Engineer: The target is branched-chain amino acid aminotransferase from Paenibacillus.

Target sequence: MGLDYQFILIMQESYRDKLFEYVRKNGSLDYGGCASLHFEMDSFIFKYLEGGYDWKPHYDKAEIERFIEPNGKASIGCIYISIKKLDGPNDEIEVSFTAATSDMSRLFEDSISISKWFTDLSIEINSIITYLDLEDDGARIIYFKGLPVHLDLKGDSHLGNLGNNFFDIVKEFSIRYEHFRE

Starting minibinder: MKKVTEENLELDEESLINILRQINREKREETGDKSPYLTAKDVLSNKLFQKLVKKAKEEGNEELLEFIKEVGKAIFPYEEDLKEYKERVKKI

Predicted starting complex, target first:
């Protein structure tokens, strides 16, 4: 069974153009909703590139440079971008960035640089909430209430078991999110 | 977004979040990092945060004090910062 982990942003539709401007500035958006995104190199990205598309036993660093942009960032594709208009009065959209393979899903989970890219994006488009959807393993919230955060939620954990504090606000949003996914 | 000052400080969750947003904006301006994580030092050195905690303790606002504890778990990805935050918030 393959893993298709996604970074998901809930945001106002009015920021849609700014989202795509950010993608074009920090990656390339081709037709068909496929993108190559430019991330700061880290050890997880290097390992992914070393064994990414083909078996490459012991290729040296110079051969990986074909995925390195002139500014030193790694170009990682194919990442699928989709947009879903959410039901409700607020003109909100769900934007998802979907890993194309299980190896890329593991990269999404492990790379601090990739998480940073989406947190930077979240600031630019004033995201309401940004999280990594880990399917049955739960979710990792990386941006909420205007702040970078790191909050791991277990798969079957119901946010309703949390108190009335910060986590109650996340609970309210999670219940709303589940409704919109129907 | 309402700018929080000493004159308009309310003892509620929204005020805490807005103080944290102000600290984050200051850090972005100082460092050039677009989305920095805050450190325990960044938060604890902020005078509005200190005042919010002090007033919450003086008024016995246990709900806000609990929220202050819980928000640390979300904003500090590293255990060293969370530990320092918990210890030093008690001392305010």
């Amino acid at each position: 069974m393959g893993l298709d982990y996604q970074f998901i942003l809930i945001m106002q539709e009015s920021y849609r153009d700014k989202l795509f401007e950010y993608v074009r500035k920090n990656g390339s958006l081709d037709y068909g909703g496929c993108a190559s995104l430019h991330f700061e190199m880290d050890s997880f990205i290097f390992k992914y590139l070393e064994g990414g598309y083909d078996w490459k036993p012991h290729y040296d660093k110079a051969e990986i440079e074909r995925f390195i942009e002139p500014n030193g960032k790694a170009s990682i594709g194919c990442i699928y971008i989709s947009i879903k208009k959410l039901d409700g009065p607020n003109d909100e959209i769900e934007v998802s960035f979907t890993a194309a393979t299980s190896d890329m899903s593991r990269l999404f989970e492990d790379s601090i640089s990739i998480s940073k890219w989406f947190t930077d994006l979240s600031i630019e488009i004033n995201s309401i909430i940004t999280y990594l959807d880990l399917e049955d393993d739960g979710a990792r919230i990386i941006y909420f209430k205007g702040l970078p955060v790191h909050l791991d939620l277990k798969g079957d954990s119901h946010l309703g078991n949390l108190g009335n504090n910060f986590f109650d606000i996340v609970k309210e949003f999670s219940i709303r999110y589940e409704h919109f996914r129907e | 977004m309402k700018k929080v000052t000493e004159e308009n400080l309310e003892l509620d969750e929204e005020s805490l979040i807005n103080i944290l947003r102000q600290i984050n904006r200051e850090k972005r301006e100082e460092t050039g990092d677009k989305s920095p994580y805050l450190t325990a030092k960044d938060v604890l050195s902020n005078k509005l945060f200190q005042k919010l905690v002090k007033k919450a303790k003086e008024e016995g606002n246990e709900e806000l004090l609990e929220f202050i504890k819980e928000v640390g778990k979300a904003i500090f990805p590293y255990e060293e910062d969370l530990k320092e935050y918990k210890e030093r918030v008690k001392k305010i």

Analyst: Every structure and outcome here reflects how a prediction model sees the interface, and none is a laboratory measurement.

Engineer: What does R21E+D33L+E70P do to the binder?

Analyst: It underperforms badly in silico, so the starting design remains the template, the best design so far. Originally, binder Arg21 hydrogen-bonds to the target's Lys145 backbone, Asp33 forms a salt bridge with target Lys116, and Glu70 rests against target Phe167. The variant cannot be placed reliably. Charge reversal, a lost salt bridge and proline inside a helix could each contribute.

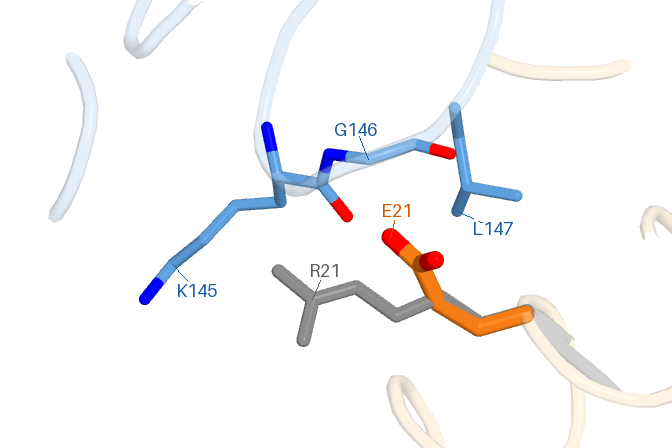
R21E laid onto the earlier pose near target Lys145, Gly146 and Leu147, with the old side chain gray, the new orange and target residues blue. In every panel, a dashed line is a polar contact in that particular model; only those that persist from model to model count as bonds in the text.

Engineer: How about I17F?

Analyst: It comes out ahead in the prediction and becomes the template. In the binder's first helix, Ile17 touches target Phe166, whereas phenylalanine lies against target Lys145 and Leu147. The pose shifts, adding a salt bridge from binder Glu14 to target Lys145 and a hydrogen bond from binder Ser35 to target Thr119. The broader ring may cover this surface better.

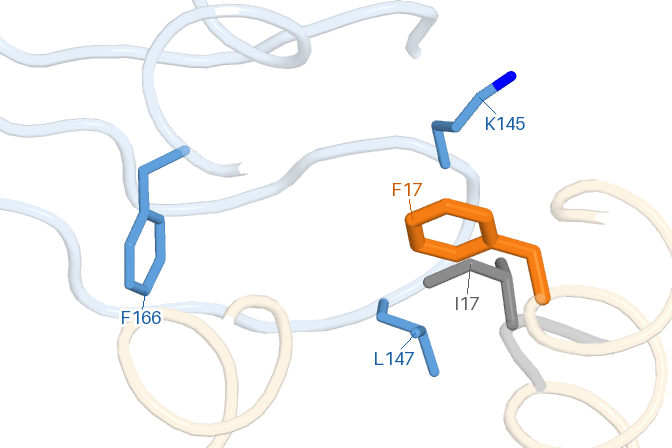
I17F with target Lys145, Leu147 and Phe166.

Engineer: And L20V+F67K+A74M+P77N?

Analyst: That variant is predicted to bind far more weakly. Binder Met74 keeps the backbone bond to target His150 and reaches target Leu151 and Val170, but Asn77 only grazes that histidine, where proline sat against it. Binder Val20 still meets target Leu147, while position 67 trades target Ile169 for Phe167. No single mutation can be blamed.

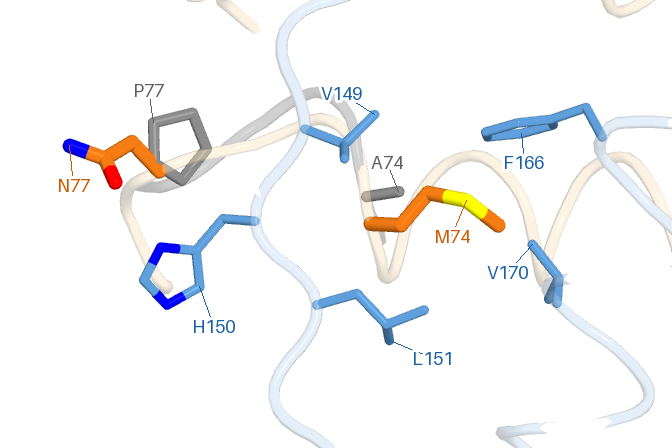
A74M+P77N with target Val149, His150, Leu151, Phe166 and Val170.

Engineer: What happens with E70L?

Analyst: It comes out about level in the prediction and is not kept. Glu70, in the binder's fourth helix, lies against target Asn165, while leucine finds no lasting partner. That contact appears dispensable.

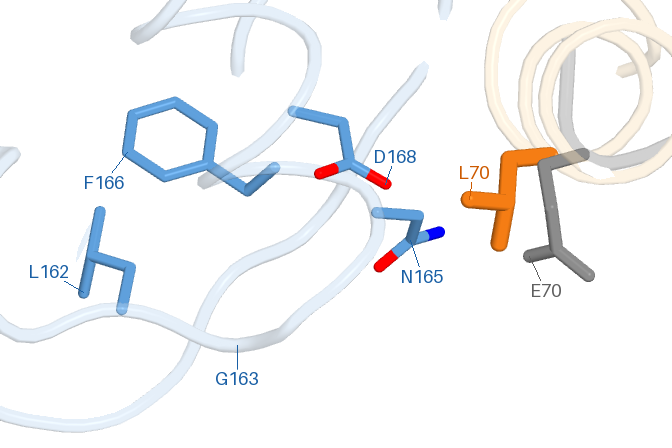
E70L near target Asn165, Phe166 and Asp168.

Engineer: What about S35N?

Analyst: Predicted binding is much weaker, and the template stands. The binder's loop residue Ser35 hydrogen-bonds to Lys116, Thr119 and Asp120 on a target helix. With asparagine, no dependable pose emerges. Polarity alone seems insufficient: the site probably needs the short reach of serine's hydroxyl.

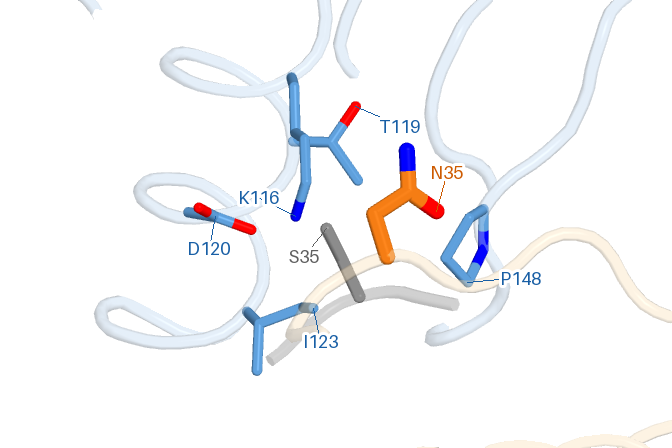
S35N with target Lys116, Thr119 and Asp120.

Engineer: How does V71I fare?

Analyst: It roughly ties in silico, leaving the template unchanged. Either side chain at binder position 71 merely brushes target Ile169, so the extra carbon presumably has little to engage.

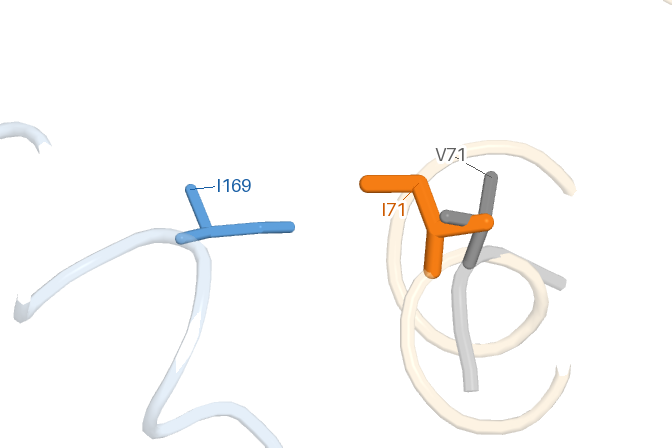
V71I beside target Ile169.

Engineer: What comes of D33T+S35P+A74L?

Analyst: It falls far behind in the prediction, with no trustworthy placement. The binder loses the Asp33 charge and Ser35 hydroxyl that engage target Lys116. It also gains bulk at Ala74, whose backbone bonds to target His150. Any of these could matter.

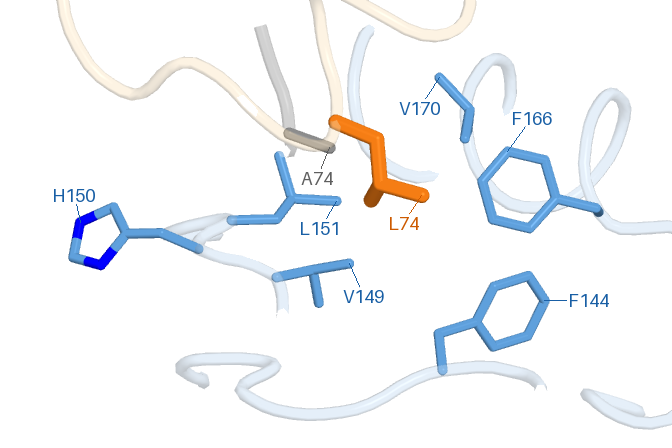
A74L among target Val149, His150, Leu151 and Phe166.

Engineer: And N24H+Y37D+F67N+E70L?

Analyst: This variant outperforms the template in silico and replaces it. Binder position 24 moves from target Leu147 to Pro148, position 67 from Ile169 to Phe167, and position 70 from Asn165 to Lys171. Binder Asp37 gives up tyrosine's contacts along target Pro148 to His150. Elsewhere, binder Glu13 pairs with target Lys171, and binder Phe17 reaches target Phe144. Since E70L alone is neutral, the gain probably needs some of the other mutations.

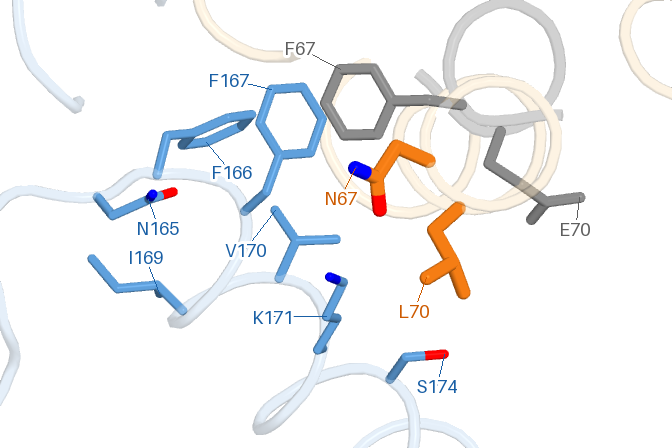
E70L+F67N with target Asn165, Phe167, Ile169 and Lys171.

Engineer: What does D33W do?

Analyst: It underperforms by a wide margin in silico. Binder Asp33 forms a salt bridge with target Lys116, despite the nearby negative charge of target Asp120. Tryptophan makes no stable contact. New salt bridges elsewhere do not compensate, suggesting that this loop benefits from a charge at that particular spot.

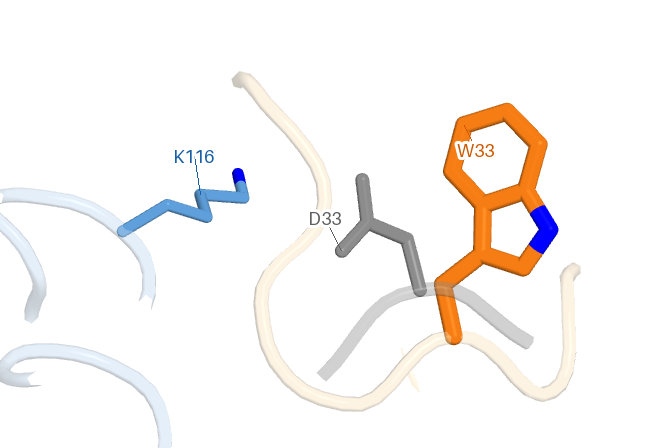
D33W beside target Lys116.

Engineer: How about K73M?

Analyst: Predicted binding is essentially unchanged, so the template stays. Binder Lys73 skims target His150 and Ser174. Methionine nestles against target Val170, Arg176, Tyr177 and Phe180, and its backbone bonds to Arg176. Losses along the binder's first helix, including the Glu13 salt bridge, may offset this.

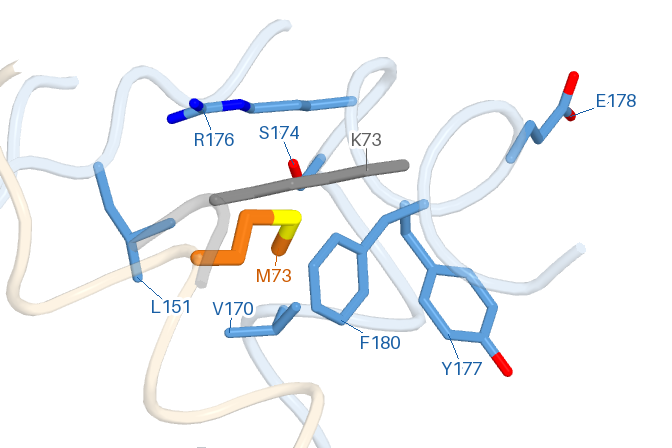
K73M with target Val170, Arg176, Tyr177 and Phe180.

Engineer: Where does L20F+S35H+L38T land?

Analyst: Far behind the template in the prediction. Binder Phe20 hardly reaches target Leu147, which leucine contacts well, and Thr38 loses a marginal contact there. Binder His35 still hydrogen-bonds to target Lys116 and Asp120, but the neighboring Asp33 salt bridge disappears. The larger ring may displace the loop, though the mutations' effects cannot be separated.

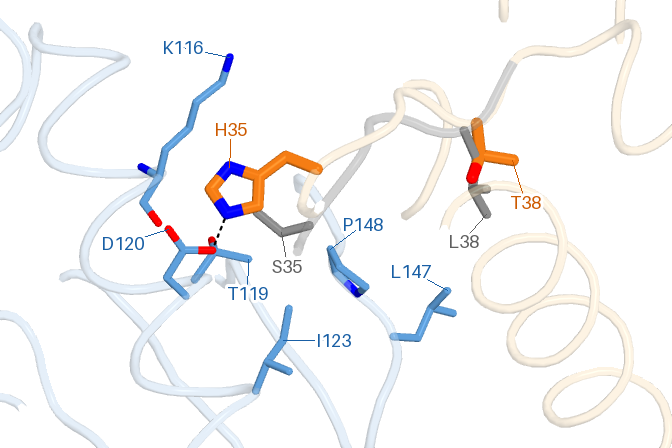
S35H+L38T with target Lys116, Thr119, Asp120 and Leu147.

Engineer: What about P77N by itself?

Analyst: It is predicted to bind much more weakly. Both residues touch target His150, and although binder Val71 loses target Phe166, the contacts do not explain so large a drop. Proline's rigidity may hold this binder loop in shape.

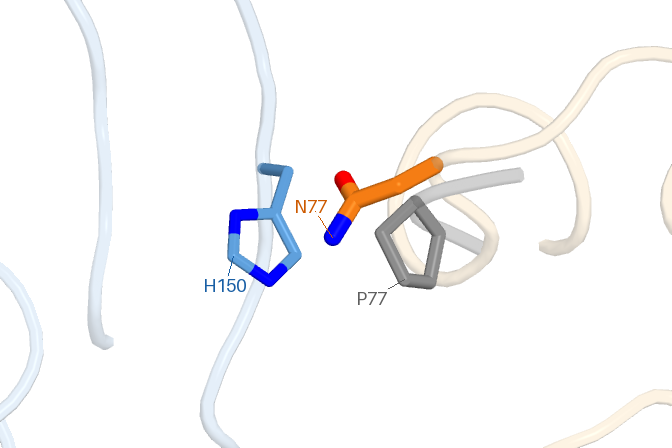
P77N beside target His150.

Engineer: And F17D?

Analyst: It comes out behind in the prediction. Binder Phe17 sits among target Phe144, Lys145, Leu147 and Phe166, while aspartate holds none of them steadily. A short, charged side chain is probably a poor match for this largely nonpolar patch.

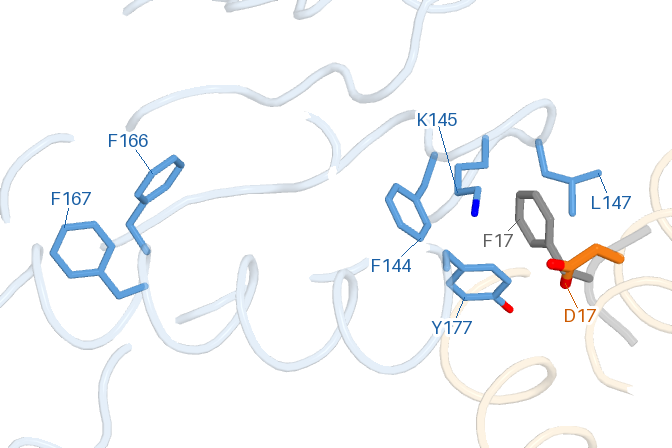
F17D with target Phe144, Lys145, Leu147 and Phe166.

Engineer: What happens with R21W+S35M+N67W+A74H?

Analyst: The variant underperforms heavily in silico and has no reliable pose. It removes the side chains through which binder Arg21 and Ser35 hydrogen-bond to the target, and adds bulky rings near target Phe167 and His150. Lost bonds and crowding are both plausible causes.

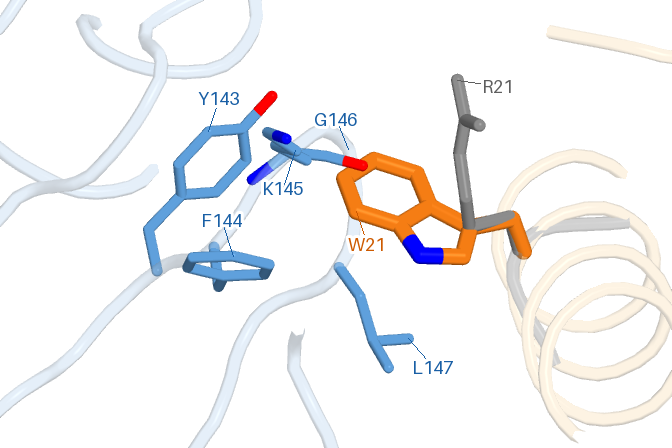
R21W laid onto the earlier pose near target Lys145, Gly146 and Leu147.

Engineer: How does V71I+K73Y+Y78N fare?

Analyst: It is predicted to bind more tightly and becomes the template. Where lysine made only glancing contact, binder Tyr73 lies against target Arg176, Tyr177, Phe180 and Arg181. Its backbone bonds to Arg176, and its side chain to the Phe180 backbone. Binder Ile71 keeps valine's contacts with target Phe166 and Phe167, while position 78, previously unengaged, just brushes target Arg176. Tyrosine's ring and hydroxyl may suit this patch, but no variant isolates it.

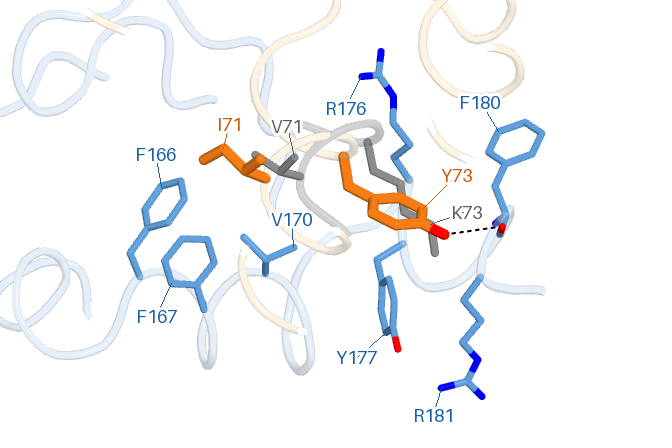
K73Y+V71I with target Phe166, Phe167, Arg176, Tyr177, Phe180 and Arg181.

Engineer: What does L20R do?

Analyst: The prediction puts it far behind. Binder Arg20 still touches target Leu147, as leucine does, but binder His24 loses that residue, Ile71 loses target Phe166, and Tyr73 loses its backbone bond to target Arg176. A long, charged side chain on this nonpolar spot may unsettle the wider interface.

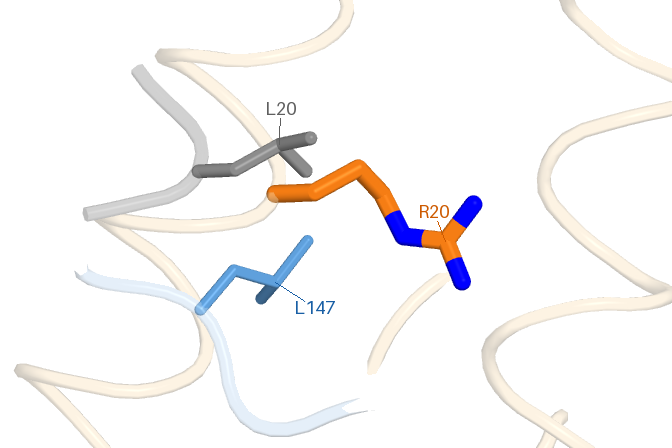
L20R beside target Leu147.

Engineer: And K69Q+G72P+A74L+F76I?

Analyst: It underperforms in silico and is not kept. Binder Leu74 and Ile76 preserve the backbone bonds to target His150 and Arg176, and Leu74 adds target Leu151. However, binder Gln69 loses a faint contact with target Tyr177, and binder Phe17, Leu70 and Ile71 each lose some packing. Binder Pro72 grazes target Arg176 as glycine does, but may distort its own helix. Bulk at position 74 could also contribute.

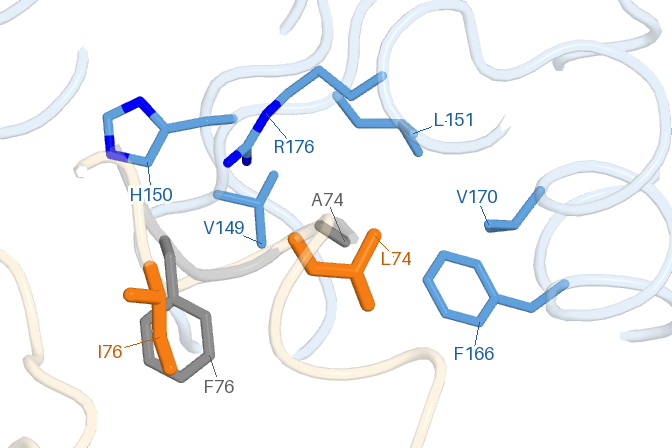
A74L+F76I with target His150, Leu151, Phe166 and Arg176.

Engineer: Which design is best overall?

Analyst: The one carrying I17F+N24H+Y37D+F67N+E70L+V71I+K73Y+Y78N. It comes out far ahead of the start in the prediction, with a confidently modelled interface.

Its sequence: MKKVTEENLELDEESLFNILRQIHREKREETGDKSPDLTAKDVLSNKLFQKLVKKAKEEGNEELLENIKLIGYAIFPNEEDLKEYKERVKKI

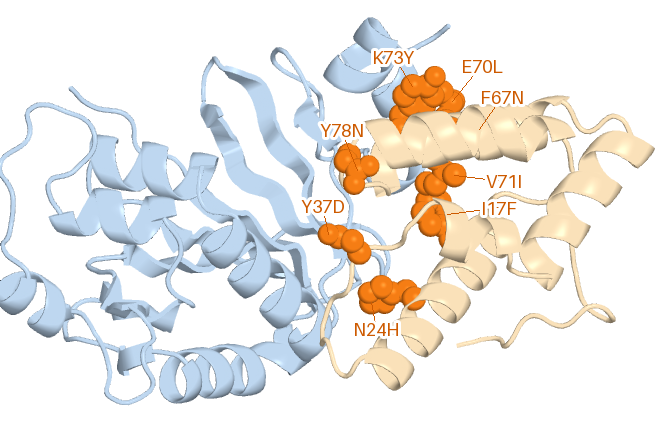
The final complex, with the target pale blue, the binder pale orange and side chains that differ from the start as orange spheres.

Engineer: What does this target want from a binder?

Analyst: The predictions favor nonpolar cover for the patch around target Phe144, Leu147 and Phe166, with an aromatic ring at binder position 17 and leucine at 20. Beside them, binder Arg21 bonds to the target's Lys145 backbone. At target Lys116, Thr119 and Asp120, they favor a polar binder loop with a negative Asp33 and a small, hydrogen-bonding Ser35.

Along the binder's fourth helix, the favored design sets Leu70 and Ile71 against target Phe167, and Tyr73 against target Tyr177 and Phe180, though these gain support only in combinations. Binder Ala74 and Pro77 hold target His150 through a backbone bond and a rigid ring.

The predictions disfavor aspartate at binder position 17, arginine at 20, tryptophan at 33, asparagine at 77 and every tested replacement of Ser35. Variants that enlarge Ala74, replace Arg21 or put proline in the fourth helix also fall behind, although always alongside other mutations.